# Reshaping a nanobody against putative MerP

Our target was a putative bacterial MerP: MKILSILLIFWLGMGEGDKDIQKTEIKTSAVCDHCKERLDKALKEVEGLKYAFLDLKTFNLKVKYDAEIISLDEIRTLVSKIGYDADDVPANPASYDKLDGCCKKGAH

Our starting nanobody, numbered sequentially like the target: QVQLQESGGGLVQPGGSLRLSCAASGSTFSVFLMGWYRQDPGKGRELVALITDDGYAQYAGSVKGRFTISRDNAKNTVYLEMSSLKPEDTAVYYCNAILEGEDGTFKLFWGQGTQVTVSS

All structures here were computed, and every verdict on binding is a prediction from a modelled interface, not a measurement.

## The CDR3 loop

We began with Thr105Val in the binder's CDR3, and the model judged this variant more likely to bind. Threonine had only grazed the target's Lys41 and Ala42, whereas valine settled against Lys44 and Glu45, where a helix gives way to a loop. Trading a hydroxyl for a methyl probably suited the carbon stems of those side chains.

Its neighbours engaged too: Asp103 and Phe106 formed backbone hydrogen bonds with the target's Lys41 and Ala42, and Lys107 made a salt bridge to Glu45. A few contacts went, including the bridge from the binder's Glu100 to Lys81. This variant became the reference, the design to beat.

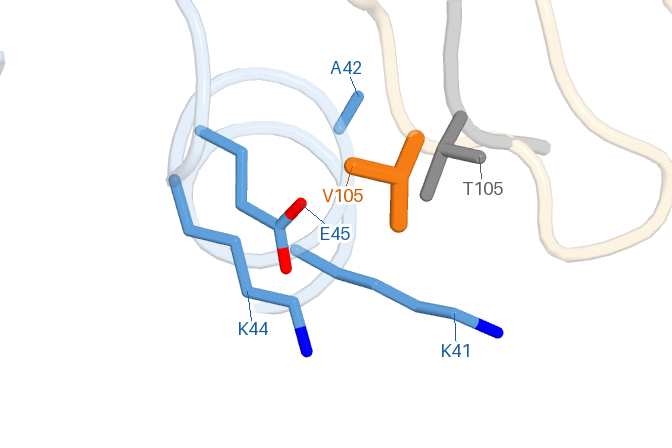
Thr105Val beside target Lys41, Ala42, Lys44 and Glu45, with the old side chain gray, the new one orange and the target's residues blue. The close-ups each come from a single predicted structure, whose polar contacts are dashed; only those that persist from model to model count as bonds in the text.

Glu102Pro, in the same loop, was predicted less likely to bind, and we kept the reference. Neither residue had a lasting contact with the target, so the contacts offered no explanation. Proline may have restricted a shape the loop needed.

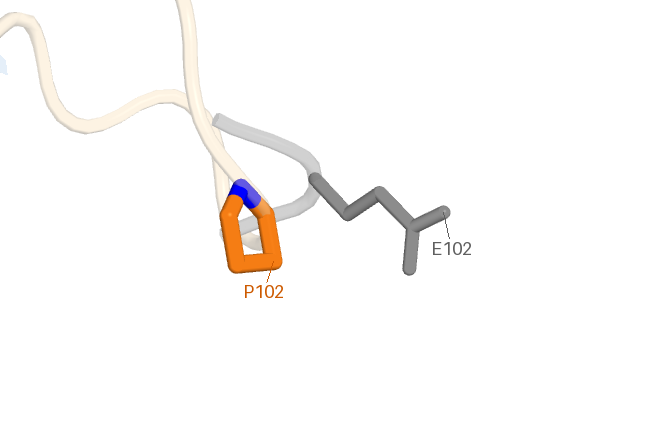
Glu102Pro, with no target residue near enough to draw.

With Leu108Lys, further along CDR3, binding became far more likely by the model. Leucine had rested against the target's Ile70 alone. Lysine kept that contact, added Ile69, hydrogen-bonded to the Ile69 backbone and made a salt bridge to Glu74. Its greasy stem and charged tip seemed to suit two isoleucines lying near an acid. The binder's Trp110 also gained a hydrogen bond to Glu47, while Asn96 lost its bond to Glu74. We carried Lys108 forward alongside Val105.

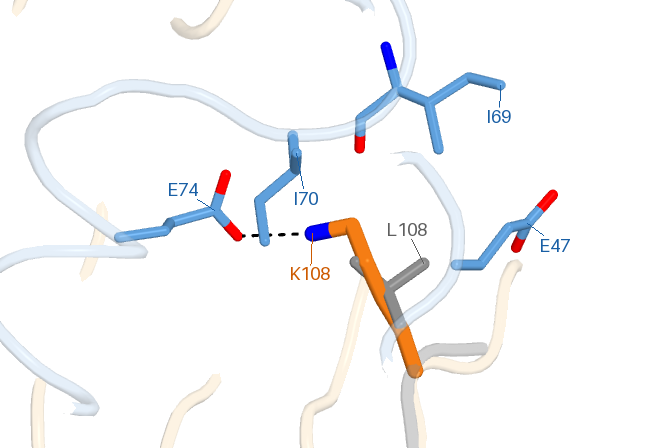
Leu108Lys among target Glu47, Ile69, Ile70 and Glu74.

## CDR1 and CDR3 along the target's helices

Phe32Lys, in CDR1, left the predicted likelihood of binding about the same. Phenylalanine had lain across the target's Thr77, Leu78 and Lys81, and lysine held on to none of them. However, the binder's Asp53 and Asp54 both formed salt bridges to Lys81, perhaps making up the loss. The reference kept Phe32.

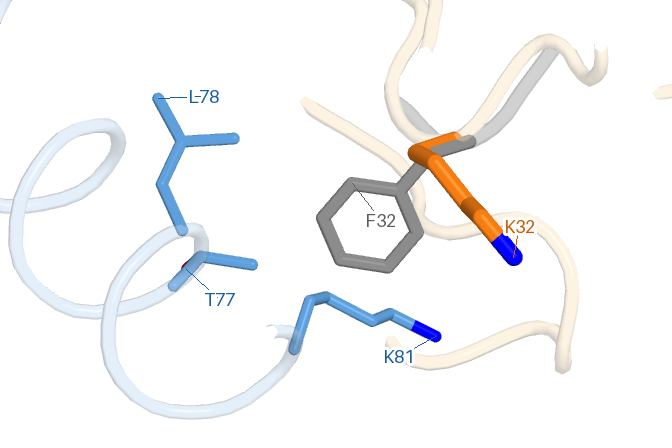
Phe32Lys near target Thr77, Leu78 and Lys81.

Back in CDR3, Val105Pro made binding less likely in the model. Proline touched the target's Lys44 and Glu45 just as valine had, and the binder's Glu100 even regained its bridge to Lys81. The cost may have lain in the backbone, which proline stiffens and deprives of an amide hydrogen. Valine stayed.

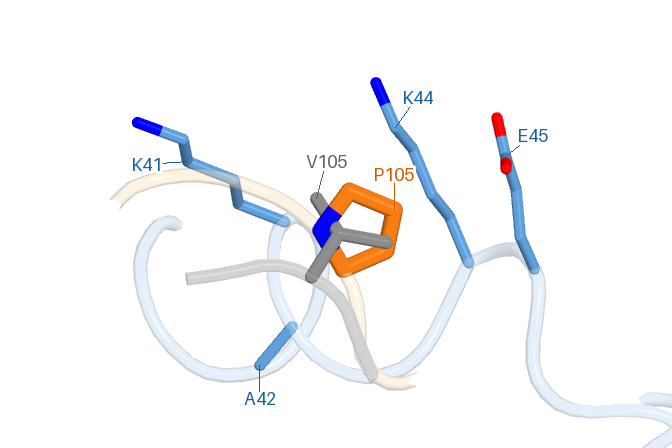
Val105Pro beside target Lys41, Ala42, Lys44 and Glu45.

Asn96His, at the base of CDR3, came out less likely to bind by the model and was set aside. Asparagine now only brushed the target's Glu74, while histidine leaned on it and made a hydrogen bond. The binder's Thr52 and Tyr56 also reached Thr77. Those gains did not explain the result, though a ring may have crowded an acid already served by the binder's Tyr37 and Lys108.

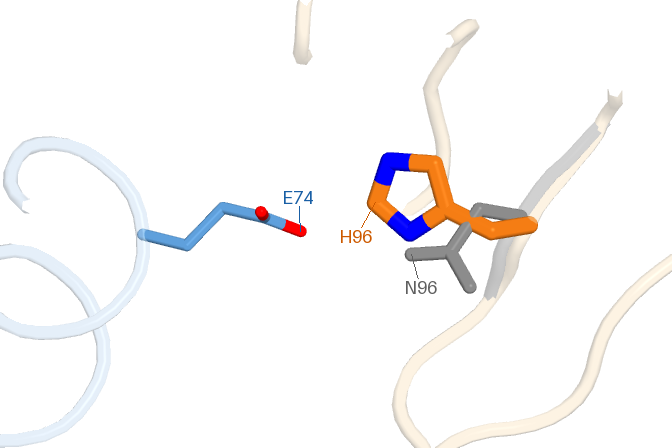
Asn96His next to target Glu74.

## CDR2 and the helix bearing Asp73

The CDR2 mutations Leu50Tyr and Tyr56Thr came together, and the model found the pair more likely to bind. Leucine had touched the target's Asp73 and Glu74. Tyrosine extended that coverage to Thr77 and hydrogen-bonded to both Thr77 and the Asp73 backbone. At position 56, tyrosine had scarcely reached the target's Val89, and threonine made no persistent contact.

A broad ring lying along the helix was a plausible source of the gain, but neither mutation was tested alone. Both entered the reference.

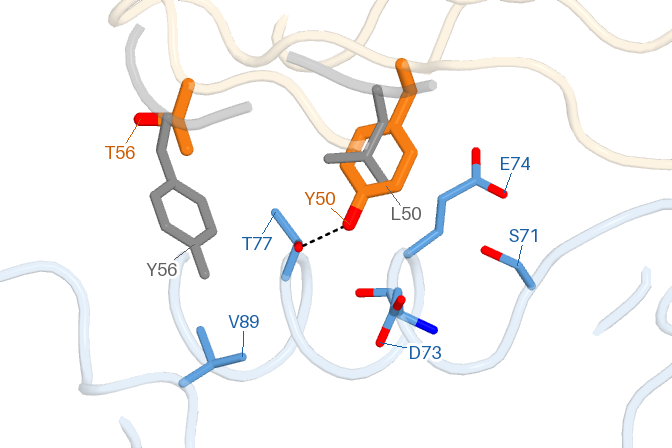
Leu50Tyr and Tyr56Thr with target Ser71, Asp73, Glu74, Thr77 and Val89.

## CDR3 from Lys41 to the Ile69 loop

Val105Leu with Phe106Trp gave a variant predicted far less likely to bind, and neither was kept. Valine had by now been touching the target's Lys41, Lys44 and Glu45, and leucine lost Lys44. Phenylalanine had nestled among Ala42, Leu78, Lys81 and Ile82. Tryptophan preserved the backbone bond to Ala42 but lost Ile82.

On either side, the binder's Asp103 and Lys107 let go of Lys41 and Glu45. The added bulk probably unseated this stretch of loop, although we could not divide the blame between the two mutations.

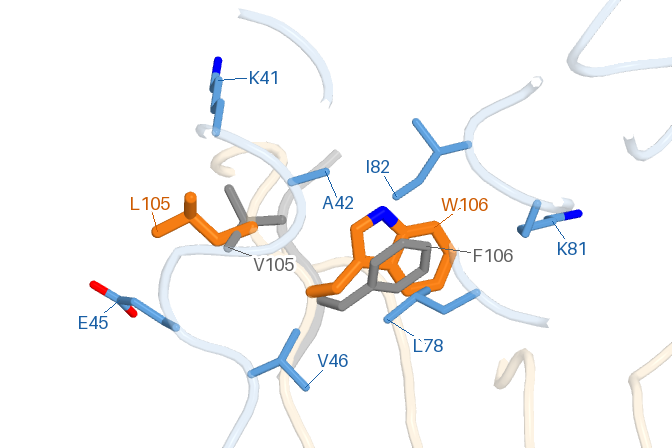
Val105Leu and Phe106Trp with target Lys41, Ala42, Glu45, Leu78, Lys81 and Ile82.

For Lys108Tyr, the modelled likelihood of binding fell sharply. Tyrosine retained the hydrogen bond to the target's Ile69 backbone, but lay against Glu47 and Ile69, giving up Ile70 and the salt bridge to Glu74. Leucine and lysine had both reached Ile70, which suggested that a rigid ring fitted this site poorly. We retained lysine.

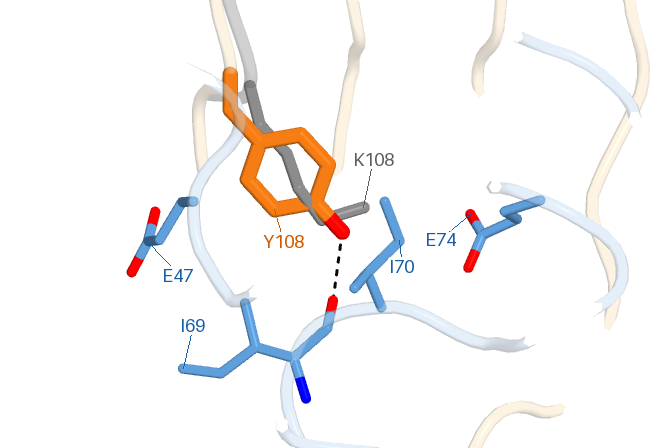
Lys108Tyr among target Glu47, Ile69, Ile70 and Glu74.

Combining Phe32Tyr in CDR1 with Asp103Asn in CDR3 made no real difference to how likely the model considered binding. Tyrosine covered the target's Thr77, Leu78 and Lys81 as phenylalanine had. Asparagine kept the hydrogen bond to Lys41, and since that bond involved backbone, the aspartate's charge was apparently dispensable. The reference stood.

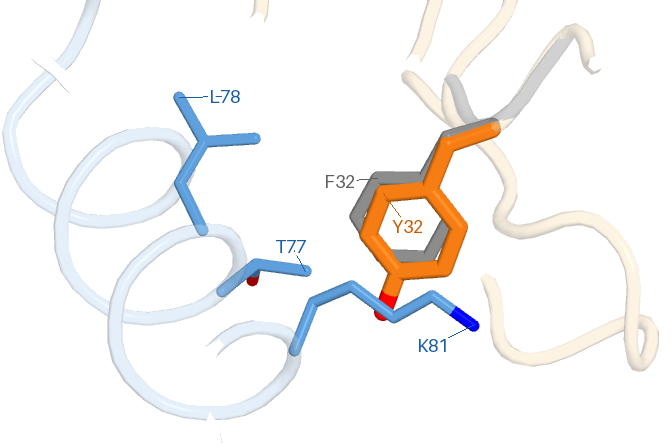
Phe32Tyr against target Thr77, Leu78 and Lys81.

## The patch around Leu78

On its own, Phe106Leu was less likely to bind, according to the model. Leucine kept the backbone bond to the target's Ala42 and still touched Leu78 and Ile82, but it no longer fitted against Ala42 or Lys81. The binder's Val105 also slipped off Lys41. Phenylalanine stayed, apparently the right size to span the two helices, since both the smaller leucine and the larger tryptophan had covered less.

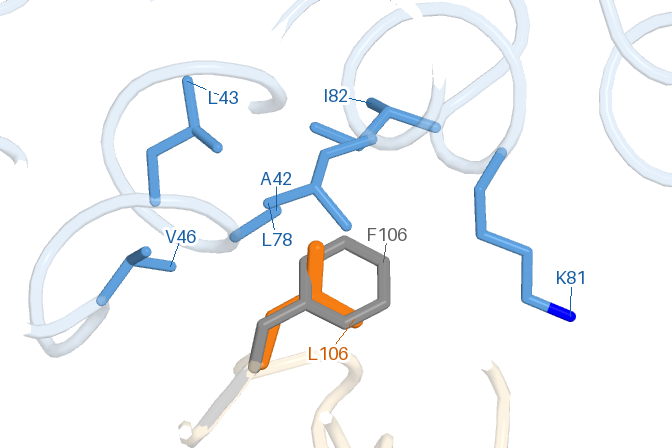
Phe106Leu among target Ala42, Leu43, Val46, Leu78, Lys81 and Ile82.

The model rated Ile98Trp, also in CDR3, much less likely to bind. Isoleucine had touched only the target's Leu78, whereas tryptophan added Val46, Ile70 and a hydrogen bond to Glu74. But look at the rest of the binder: Phe32 lost Thr77, Leu33 lost Glu74 and Tyr37 lost Glu68. The large ring seemed to have won its contacts by wedging others apart, and we kept isoleucine.

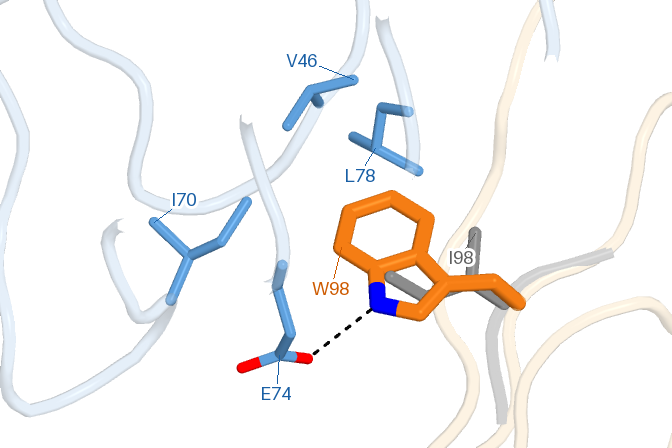
Ile98Trp with target Val46, Ile70, Glu74 and Leu78, the old binder laid onto the new pose.

Phe32Asp lowered the predicted chance of binding and was dropped. Aspartate made a salt bridge to the target's Lys81, as did the binder's Asp53, but it abandoned Thr77 and Leu78. In CDR3, Val105 lost Lys41 and Phe106 lost Lys81. Losing the ring could not be the whole story, because lysine had been tolerated here. Perhaps an acid was unwelcome so near Leu78 and the binder's own Asp53 and Asp54.

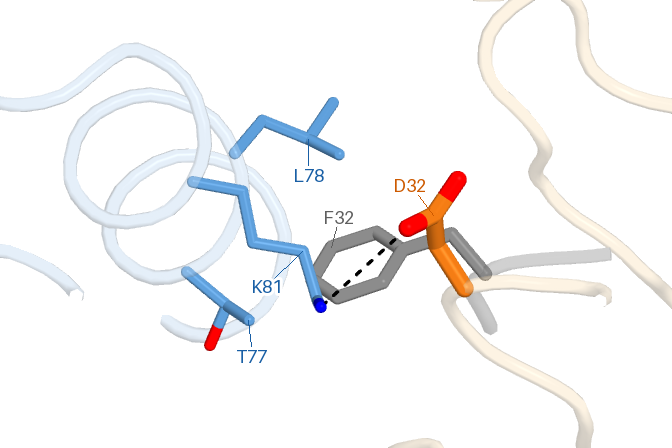
Phe32Asp near target Thr77, Leu78 and Lys81.

## The surface around Glu74

Phe32Tyr returned, now with Tyr50Phe in CDR2, and the variant was about as likely to bind as the reference, by the model. Position 32 kept its contacts. Phe50 still covered the target's Asp73, Glu74 and Thr77, but lacked both of tyrosine's hydrogen bonds. Since Phe32Tyr had looked neutral in its other pairing, we inferred that the ring at 50 mattered more than its hydroxyl. Neither mutation was adopted.

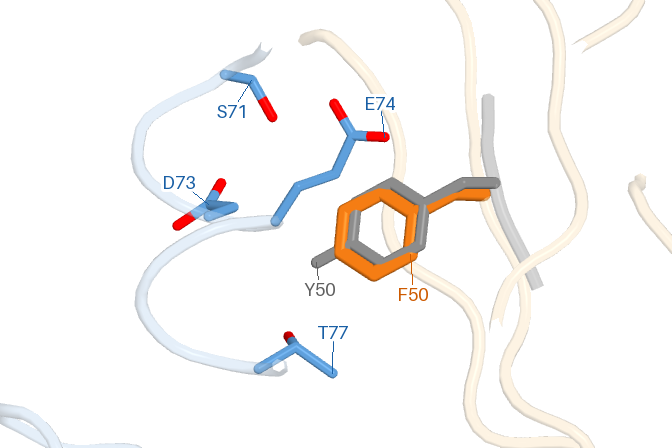
Tyr50Phe beside target Ser71, Asp73, Glu74 and Thr77.

Tyr50Asn together with Gly104Tyr in CDR3 left the binder less likely to bind in the prediction. Asparagine replaced the ring's broad coverage with a hydrogen bond to the target's Glu74. Glycine had been just within reach of Ala42, while tyrosine there leaned on Arg38. Nearby, the binder's Asp103 lost its backbone bond to Lys41, and Val105 lost Lys44. Removing either the ring or the flexible glycine could have been responsible, and the reference kept both.

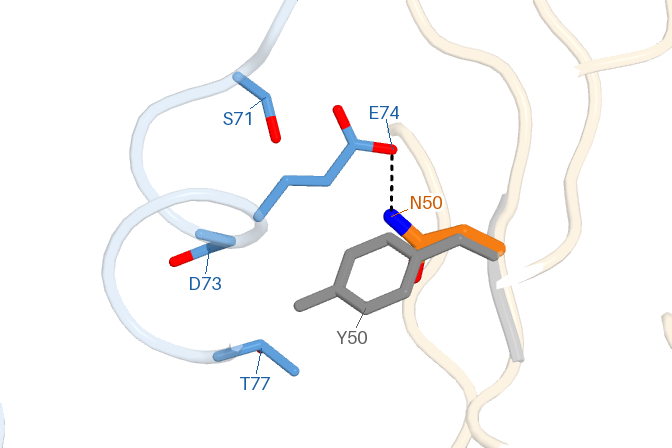
Tyr50Asn beside target Ser71, Asp73, Glu74 and Thr77.

Reversing an earlier mutation with Lys108Leu left the modelled prospect of binding essentially unchanged. Leucine touched only the target's Ile70, with no bond to Ile69 and no bridge to Glu74. Yet the opposite swap had brought a large predicted gain. The CDR2 mutations acquired in between may have made lysine less necessary, though the contacts did not settle this. Lys108 remained.

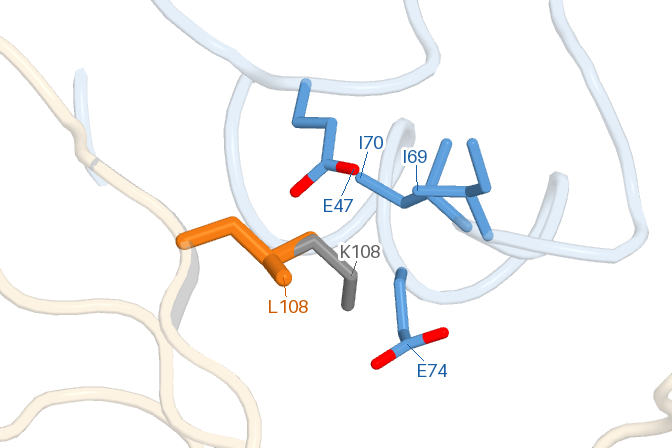
Lys108Leu among target Glu47, Ile69, Ile70 and Glu74.

## The whole interface

The best design carried Leu50Tyr, Tyr56Thr, Thr105Val and Leu108Lys. The model placed it confidently on the target and judged it far more likely to bind than the starting nanobody.

Its sequence was: QVQLQESGGGLVQPGGSLRLSCAASGSTFSVFLMGWYRQDPGKGRELVAYITDDGTAQYAGSVKGRFTISRDNAKNTVYLEMSSLKPEDTAVYYCNAILEGEDGVFKKFWGQGTQVTVSS

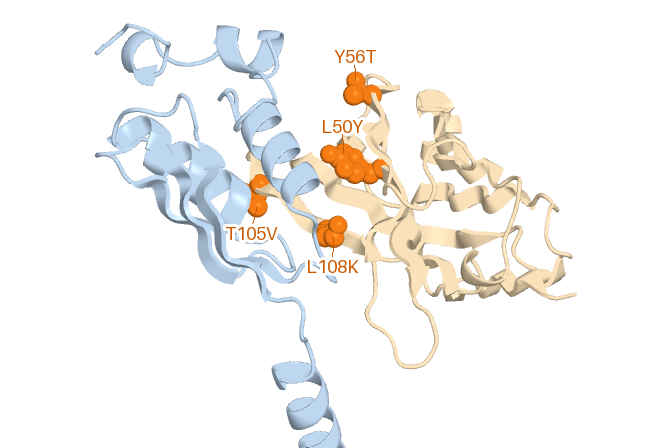
The final complex, with the target pale blue, the binder pale orange and the side chains that differ from the start as orange spheres.

So what did this target want? The predictions favored a closely fitted CDR3. That meant a compact valine at binder position 105 against the target's Lys41, Lys44 and Glu45, phenylalanine at 106 between Ala42, Leu78 and Ile82, and a modest isoleucine at 98 on Leu78. Backbone bonds from 103 and 106, and the bridge from Lys107 to Glu45, accompanied that fit. At 108 they favored a flexible chain reaching Ile70, with lysine preferred early and leucine comparable later.

Outside CDR3, they favored an aromatic ring at 50 over the target's Asp73, Glu74 and Thr77, with the hydroxyl seemingly optional. Position 32 accepted phenylalanine, tyrosine or lysine. Framework residues Tyr37, Arg45 and Trp110, never varied, held the target's loop around Glu68 and Ile69.

The predictions disfavored proline at 102 or 105, histidine at 96, aspartate at 32, leucine at 106, large rings at 98 or 108, and enlarging 105 and 106 together. Several variants gained a hydrogen bond or salt bridge and still became less likely to bind, so the model appeared to favor preserving the surrounding fit over adding any one polar contact.